Designing a minibinder for a Chlorogloeopsis phasin domain-containing protein

Target, a phasin domain-containing protein from Chlorogloeopsis: MHKISNQSIQQSIQHSLLAQKHGDLVFTCGKSLQKHENQTIQEYGSFIEEYSQIIQQYAQESLMYSQLLIYAQNSTMIYSKAVEAHAKAAKAYGMAMRMYKQVVEMIIKGV

Starting binder: KKEEEEEEEEEEDEWVEEEVKFVKDLASEVAEFKRKVKKKGDNPDDAKLIIMELLELVAEYRDFSKFSIELRLEFRKLKKEEKKKKK

Folding the sequences together gives this model.
């Protein structure tokens, strides 16, 4: 029987909560861009909102599995699910940041 | 099998390294963006200020991706220890 350390469980919970915070901030930015007068920027805002929902979905999943580890500290399957969900949230955040970069470049050009 | 696991780990590590590099490059671009806005002397509208504030979170994403790497390494250690104990 191999026990996952309490420190690892707390770190997994902490970073799942950070992922939720990032998802919320990305969502707010997506909504704000949808109010912009430029239609192309509005469309980027819509895509960024879609990625924020994906970030939030996987962050909630990672948090759920991380919290289950409190009661099942010998379950590498539950830990694996938390790690996989967190990685998917990180990937979606990276995609949103790539779209964000495009918006920043458009604003610098004066579009 | 063992070769497949090593190949998957190498592919994941390369993907993570690419993401870390992307975030570093974006952090440099945010710094330049801030400089360009200050140089013009223009007051950005509320939407631009919100975009600038969210770009400050790029540094937080670096911590996010570091944690993703740490979780992955911890899980690999657990898998190796499970195989060792089953022998």
């Amino acid at each position: 029987m191999h026990k996952i350390s309490n420190q690892s469980i707390q770190q997994s919970i902490q970073h799942s909560l950070l992922a939720q915070k990032h998802g919320d901030l990305v969502f707010t930015c997506g909504k704000s861009l949808q109010k912009h007068e430029n239609q192309t920027i509005q469309e980027y805002g819509s895509f960024i909102e879609e990625y924020s929902q994906i970030i939030q979905q996987y962050a909630q999943e990672s948090l759920m599995y991380s919290q289950l580890l409190i009661y099942a500290q010998n379950s590498t399957m539950i830990y694996s699910k938390a790690v996989e969900a967190h990685a998917k949230a990180a990937k979606a955040y990276g995609m949103a940041m790539r779209m964000y970069k495009q918006v920043v470049e458009m604003i610098i050009k004066g579009v | 099998k063992k070769e497949e696991e090593e190949e998957e780990e190498e592919e994941e590590d390369e993907w993570v390294e690419e993401e870390v590099k992307f975030v570093k490059d974006l952090a440099s671009e945010v710094a330049e963006f801030k400089r360009k806005v200050k140089k013009k002397g223009d007051n950005p509208d509320d939407a631009k200020l919100i975009i600038m504030e969210l770009l400050e979170l790029v540094a937080e994403y670096r911590d996010f991706s570091k944690f993703s790497i740490e979780l992955r390494l911890e899980f690999r250690k657990l898998k190796k220890e499970e195989k060792k104990k089953k022998k």

Nothing was tested at the bench; all structures and effects on binding are model predictions.

1. With Phe22→Trp/Leu54→Val, the predicted interaction stayed about as strong as the starting binder's. In the binder's first helix, Trp22 kept the phenylalanine's contacts with target Met97 and Arg98 and also reached Lys101. In its second helix, Val54 rested against target Tyr100, as leucine had. The pair largely preserved the existing packing, and neither substitution was kept.

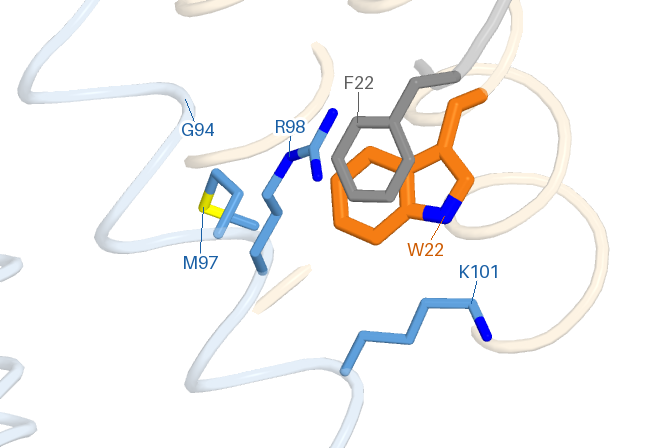
Phe22→Trp beside target Met97, Arg98 and Lys101, with the old side chain in gray, the new one in orange and target residues in blue. In every panel, a dashed line is a polar contact in that particular model; the text counts only contacts that most of the models share.

2. Given Ser68→Asn, the candidate was expected to roughly equal the starting binder. Serine in the second helix had only grazed target His86 and Ala87, while asparagine sat against both and hydrogen-bonded to the histidine. Binder Leu71 lost His86 and Leu26 lost target Lys101, which may have offset the gain. Serine stayed.

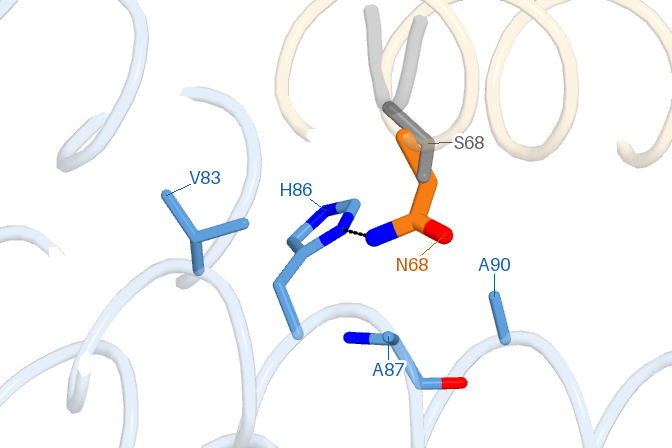
Ser68→Asn with target Val83, His86, Ala87 and Ala90.

3. Phe67→Asp appeared to improve predicted binding greatly. The phenylalanine had lain against target Gln11, Ser12, His15 and His86, whereas aspartate touched only His15. Those neighbors are all polar, so a small carboxylate may suit them better than a bulky, greasy ring. Farther along the second helix, binder Glu60 gained a hydrogen bond to target His22 and Glu53 met Tyr100, suggesting that the helix had settled differently. This became the best design so far.

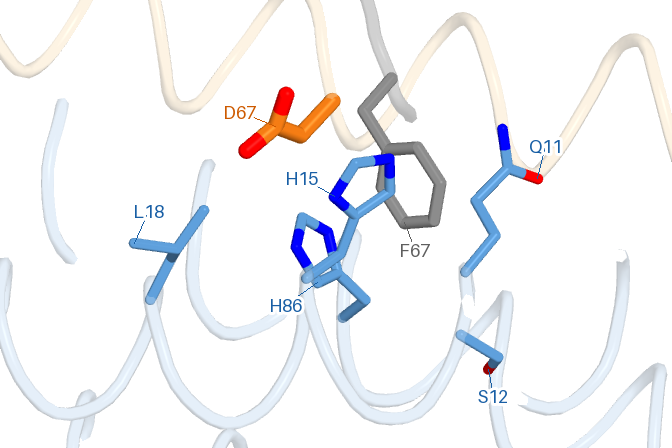
Phe67→Asp with target Gln11, Ser12, His15, Leu18 and His86.

4. The modelled interaction of the Glu12→Tyr/Phe33→Asn candidate gained strength over the best design so far. Both positions lie in the first helix. Glu12 had sat near the like charge of target Glu84, and tyrosine removed that pairing while brushing Ala87. Phe33 had covered target Lys101, Val104, Glu105 and Ile108, of which asparagine kept only Ile108. Relief of repulsion is a plausible explanation, but neither substitution can take the credit alone. Both were carried forward alongside Asp67.

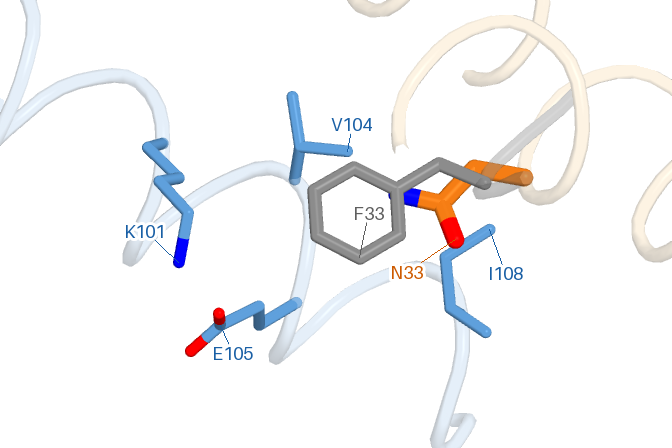
Phe33→Asn with target Lys101, Val104, Glu105 and Ile108.

5. Given Leu49→Lys, the candidate was expected to fall short of the best design so far. Neither side chain at this second-helix position made lasting contact with the target, so the contacts did not explain the drop. Leucine was retained.

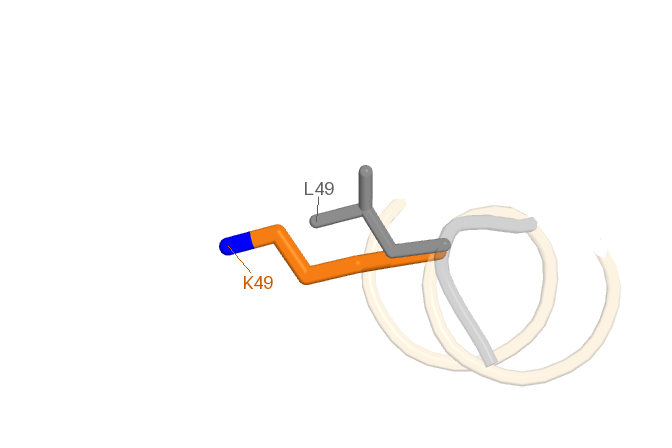
Leu49→Lys, with no target residue near enough to draw.

6. Tyr61→Ser appeared to impair predicted binding severely. From the middle of the second helix, the tyrosine had lain across target Tyr93, Gly94 and Met97. Serine still reached Tyr93 and Met97 but lost Gly94, and binder Glu60 lost its salt bridge to target Lys21. Glycine leaves a hollow on a helix surface that a ring can cover, and serine was probably too small for the job. Tyrosine stayed.

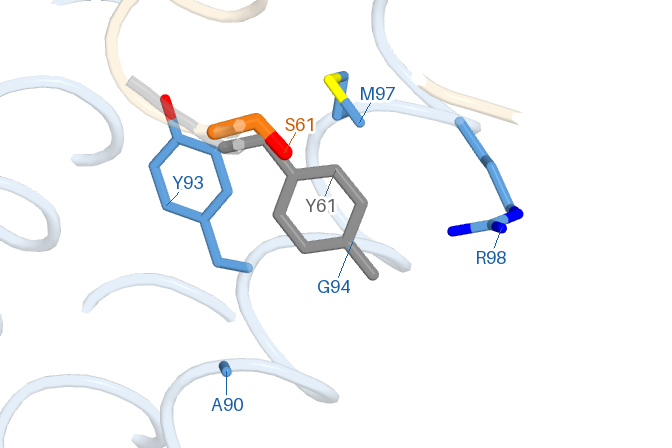
Tyr61→Ser with target Ala90, Tyr93, Gly94, Met97 and Arg98.

7. With Ser68→Leu, the predicted interaction lost a great deal of strength against the best design so far. Leucine pressed against target His86, which serine had only skimmed. Meanwhile, binder Glu70 lost its hydrogen bond to target His15, and Arg72 its salt bridge to Glu84. Since similarly sized asparagine had been tolerated in the starting binder, the trouble may have been leucine's branched, nonpolar tip. It was discarded.

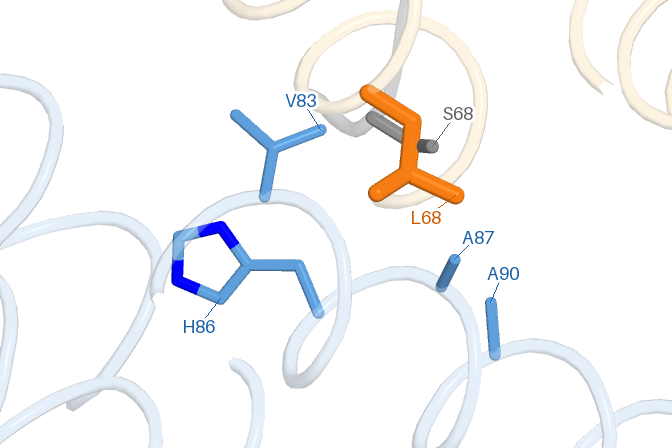
Ser68→Leu with target Val83, His86, Ala87 and Ala90.

8. Given Glu29→Leu/Ser68→Leu, the candidate was expected to fall far below the best design so far. In the first helix, Leu29 replaced a salt bridge to target Lys101 with simple packing, though it also removed a like charge near Glu105. Leu68 only brushed target Ala90 this time, and binder Phe64 lost Ala19. Leu68 had been very costly alone, so the result said little about Leu29. Neither was kept.

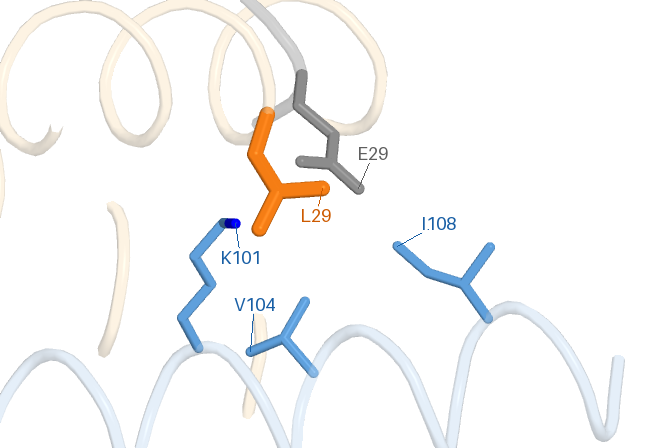
Glu29→Leu with target Lys101, Val104 and Ile108, the old binder laid onto the new pose.

9. Tyr12→Leu appeared to weaken predicted binding sharply. Both side chains made only glancing contact with target Ala87, so the local contacts did not account for so large a fall. Elsewhere, the binder lost its salt bridges to target Lys21 and Glu84. Leucine is uncharged too, which suggested that tyrosine offered something beyond the removal of the original glutamate. Tyr12 remained.

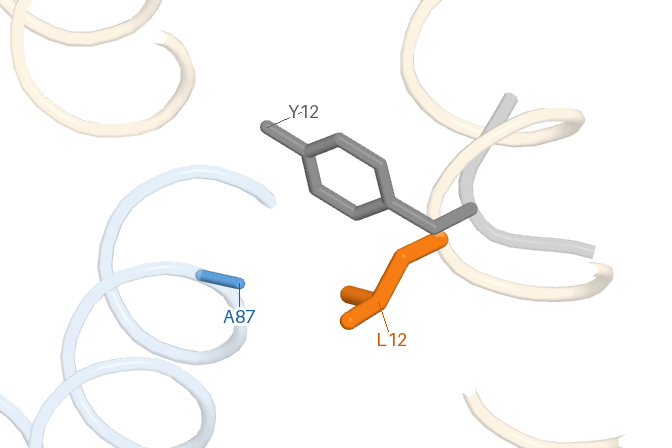
Tyr12→Leu beside target Ala87.

10. The computed interaction of the Glu29→Gln/Asn33→Gln candidate was weaker than that of the best design so far. Gln33 touched target Ile108 just as asparagine had. Gln29 gave up the salt bridge to target Lys101 and found no stable partner. That lost charge pair was the more obvious suspect, although the two substitutions were not separated. Both were dropped.

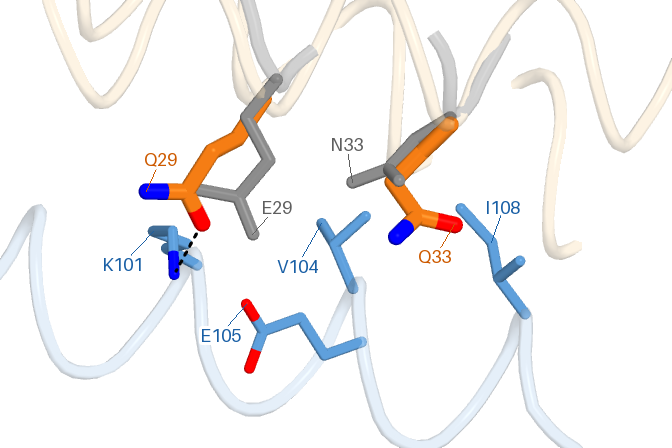
Glu29→Gln/Asn33→Gln with target Lys101, Val104, Glu105 and Ile108.

11. Given Arg62→Leu, the candidate was expected to trail the best design so far by a wide margin. Neither residue at this second-helix position engaged the target, yet the salt bridges from binder Glu60 to target Lys21 and from binder Arg72 to target Glu84 disappeared. The arginine may support the binder's own structure or charge balance, but the contacts could not establish that. It stayed.

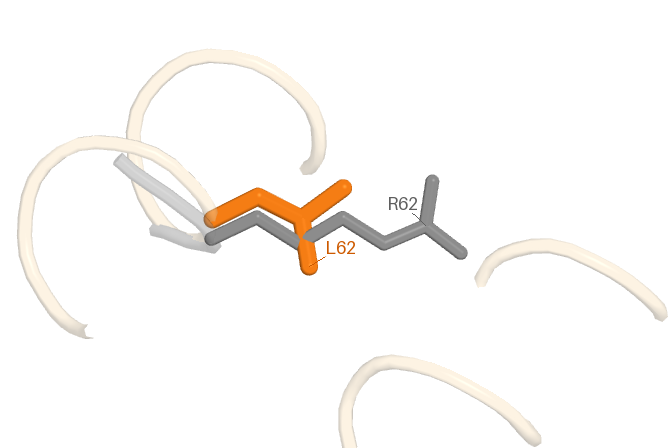
Arg62→Leu, with no target residue within drawing range.

12. Ile51→Thr/Phe64→Met appeared to reduce predicted binding greatly. Position 51, early in the second helix, only skirted target Val104 and Ile108 with either side chain. Phe64 had occupied a pocket lined by target Ala19, His22, His86, Ala89, Ala90 and Tyr93, and methionine reached all but His86. A flexible chain may fill this space less well than a flat ring, though threonine could also have unsettled the binder's helix. The pair was set aside.

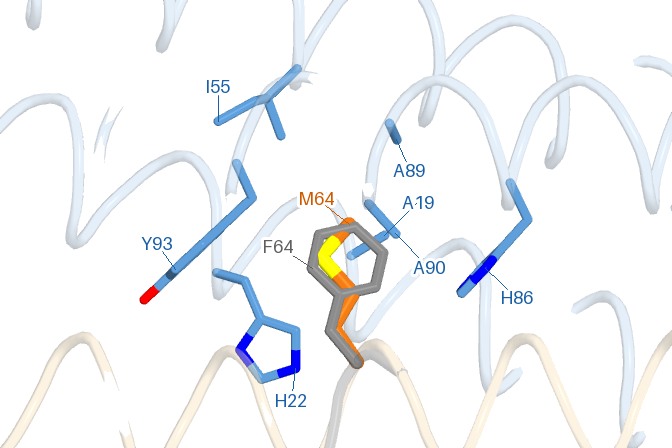
Phe64→Met with target Ala19, His22, His86, Ala89, Ala90 and Tyr93.

13. With Glu19→Lys/Glu70→Arg, the modelled interaction became far weaker than that of the best design so far. Glu19 in the first helix had formed a salt bridge with target Arg98, and Glu70 in the second had hydrogen-bonded to His15. Neither replacement held on to the target, and binder Trp15 lost Ala90 and Lys91. Positive charges probably suited these partners poorly, though the cost could not be divided between them. Both glutamates stayed.

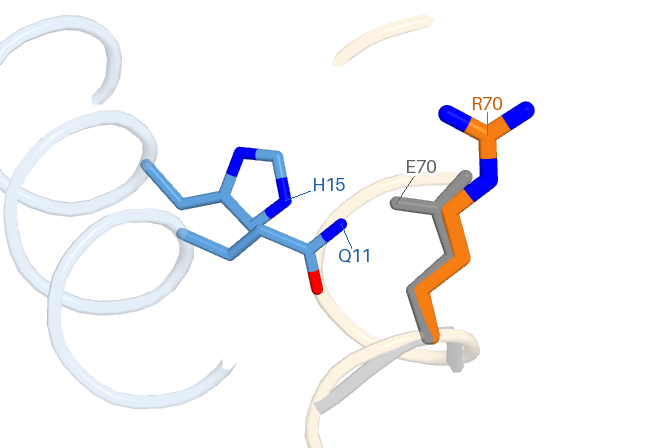
Glu70→Arg with target Gln11 and His15.

14. Given Leu26→Glu, the candidate was expected to bind less well than the best design so far. This first-helix leucine had rested against target Met97 and Lys101. Glutamate formed a salt bridge with Lys101 but lost Met97, and binder Phe22 slipped off Lys101. The new charge pair apparently did not repay the lost hydrophobic packing, and it was not adopted.

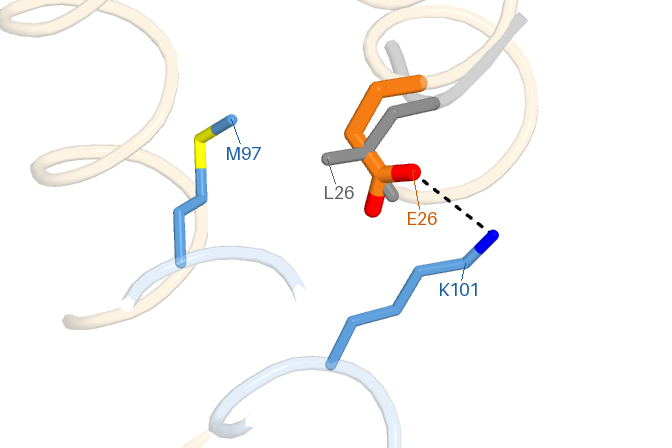
Leu26→Glu with target Met97 and Lys101.

15. Phe64→Met/Arg72→Val appeared to damage predicted binding badly. These second-helix substitutions removed both the ring in the pocket between target His22 and Tyr93 and the arginine that had paired with target Glu84. The complex could not be modelled reliably, leaving the new contacts unknown. Both candidates carrying Met64 had now fared very poorly, which cast suspicion on it without isolating its effect. Neither change was retained.

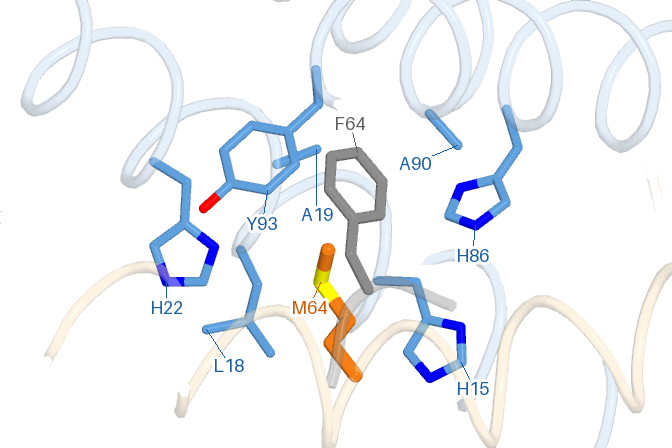
Phe64→Met with target Ala19, His22, His86, Ala90 and Tyr93.

16. The predicted interaction of the Leu26→Ala candidate lost strength against the best design so far. Alanine still touched target Lys101 but no longer reached Met97, and the binder's salt bridges to target Lys21 and Glu84 were lost. Alanine is nonpolar and favors helices, so the missing ingredient was probably leucine's reach. Leucine stayed.

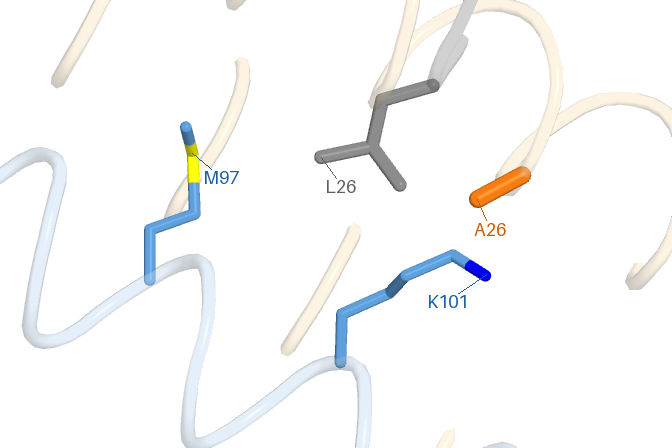
Leu26→Ala with target Met97 and Lys101.

17. Given Ile50→Leu/Glu81→Leu, the candidate was expected to bind more weakly than the best design so far. Near the start of the second helix, Ile50 had nestled against target Leu33, Tyr100 and Ile107, with a backbone hydrogen bond to Tyr100. Leucine kept only Ile107, hinting that the position of the side chain's branch mattered. At the other end, Leu81 lost the glutamate's contact with target His2. Either change could have been responsible, and both were dropped.

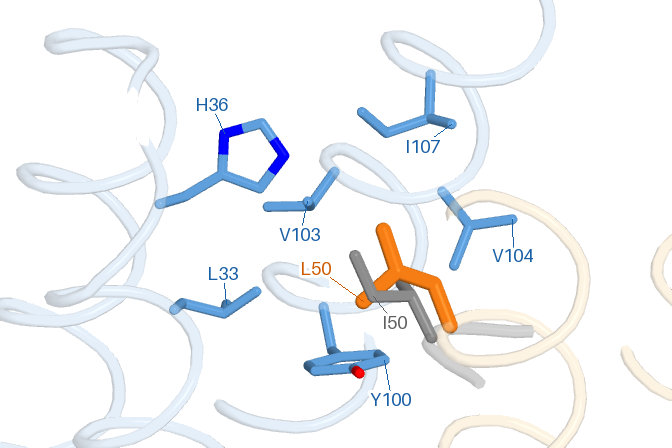
Ile50→Leu with target Leu33, Tyr100, Val103, Val104 and Ile107.

18. Leu57→Glu appeared to impair predicted binding drastically. This second-helix leucine had sat among target Leu25, Cys29, Tyr93, Met97 and Tyr100, with a backbone hydrogen bond to Tyr93. No trustworthy binding arrangement emerged for the glutamate candidate. Burying a carboxylate among such nonpolar neighbors costs it its surrounding water, the likely reason for the fall. Leucine was kept.

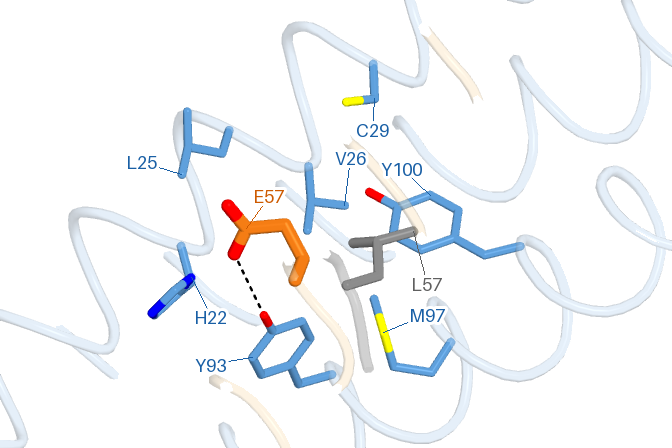
Leu57→Glu with target Leu25, Cys29, Tyr93, Met97 and Tyr100.

19. With Leu26→Asn, the computed interaction was weaker than that of the best design so far. Asparagine lost target Met97 and only grazed Lys101. Charged, small and neutral polar replacements had thus all given up Met97 and all done worse, supporting the inference that this position needed a sizeable hydrophobic side chain. Leu26 remained.

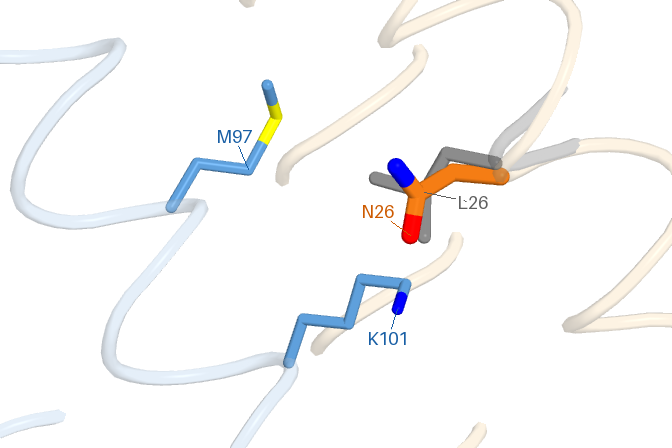
Leu26→Asn with target Met97 and Lys101.

The best design overall was candidate 4, carrying Glu12→Tyr/Phe33→Asn/Phe67→Asp. It was predicted to bind far better than the starting binder, with a confidently modelled interface.

Final binder: KKEEEEEEEEEYDEWVEEEVKFVKDLASEVAENKRKVKKKGDNPDDAKLIIMELLELVAEYRDFSKDSIELRLEFRKLKKEEKKKKK

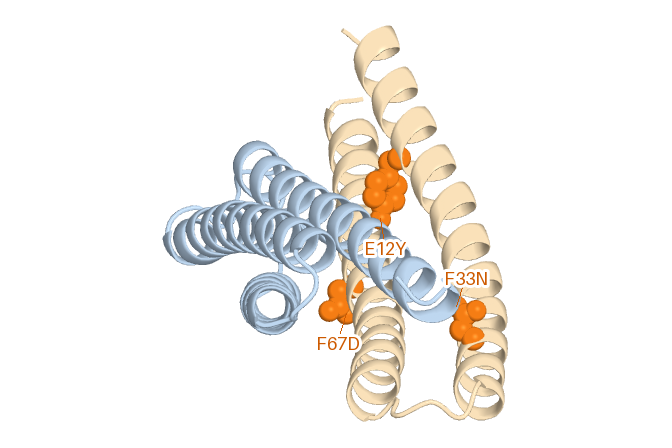
The final complex, with the target in pale blue, the binder in pale orange and the side chains that differ from the start as orange spheres.

For this target, the predictions favored a hydrophobic center on the binder's second helix: leucine at 57 among target Leu25, Tyr93, Met97 and Tyr100, and a large ring at 61 over Gly94. Phe64 in the alanine-lined pocket and Ile50 against target Tyr100 also looked worth keeping, though each was changed only in pairs. From the first helix, position 26 did best with leucine reaching target Met97.

Around that center, the predictions leaned toward polar side chains. The clearest gain came from aspartate in place of phenylalanine at binder position 67, beside target His15, while neighboring 68 accepted serine or asparagine. Tyr12 and Asn33 helped as a pair. Paired substitutions also suggested preserving binder Glu19, Glu29, Glu70 and Arg72, which met target Arg98, Lys101, His15 and Glu84, respectively.

The predictions argued against a charge at binder position 57, shrinking 61 or 26, trading the Met97 contact for a salt bridge, and leucine at 12 or 68. They also favored leaving binder Leu49 and Arg62 alone, since replacing either lowered expected binding even though neither had a steady contact with the target.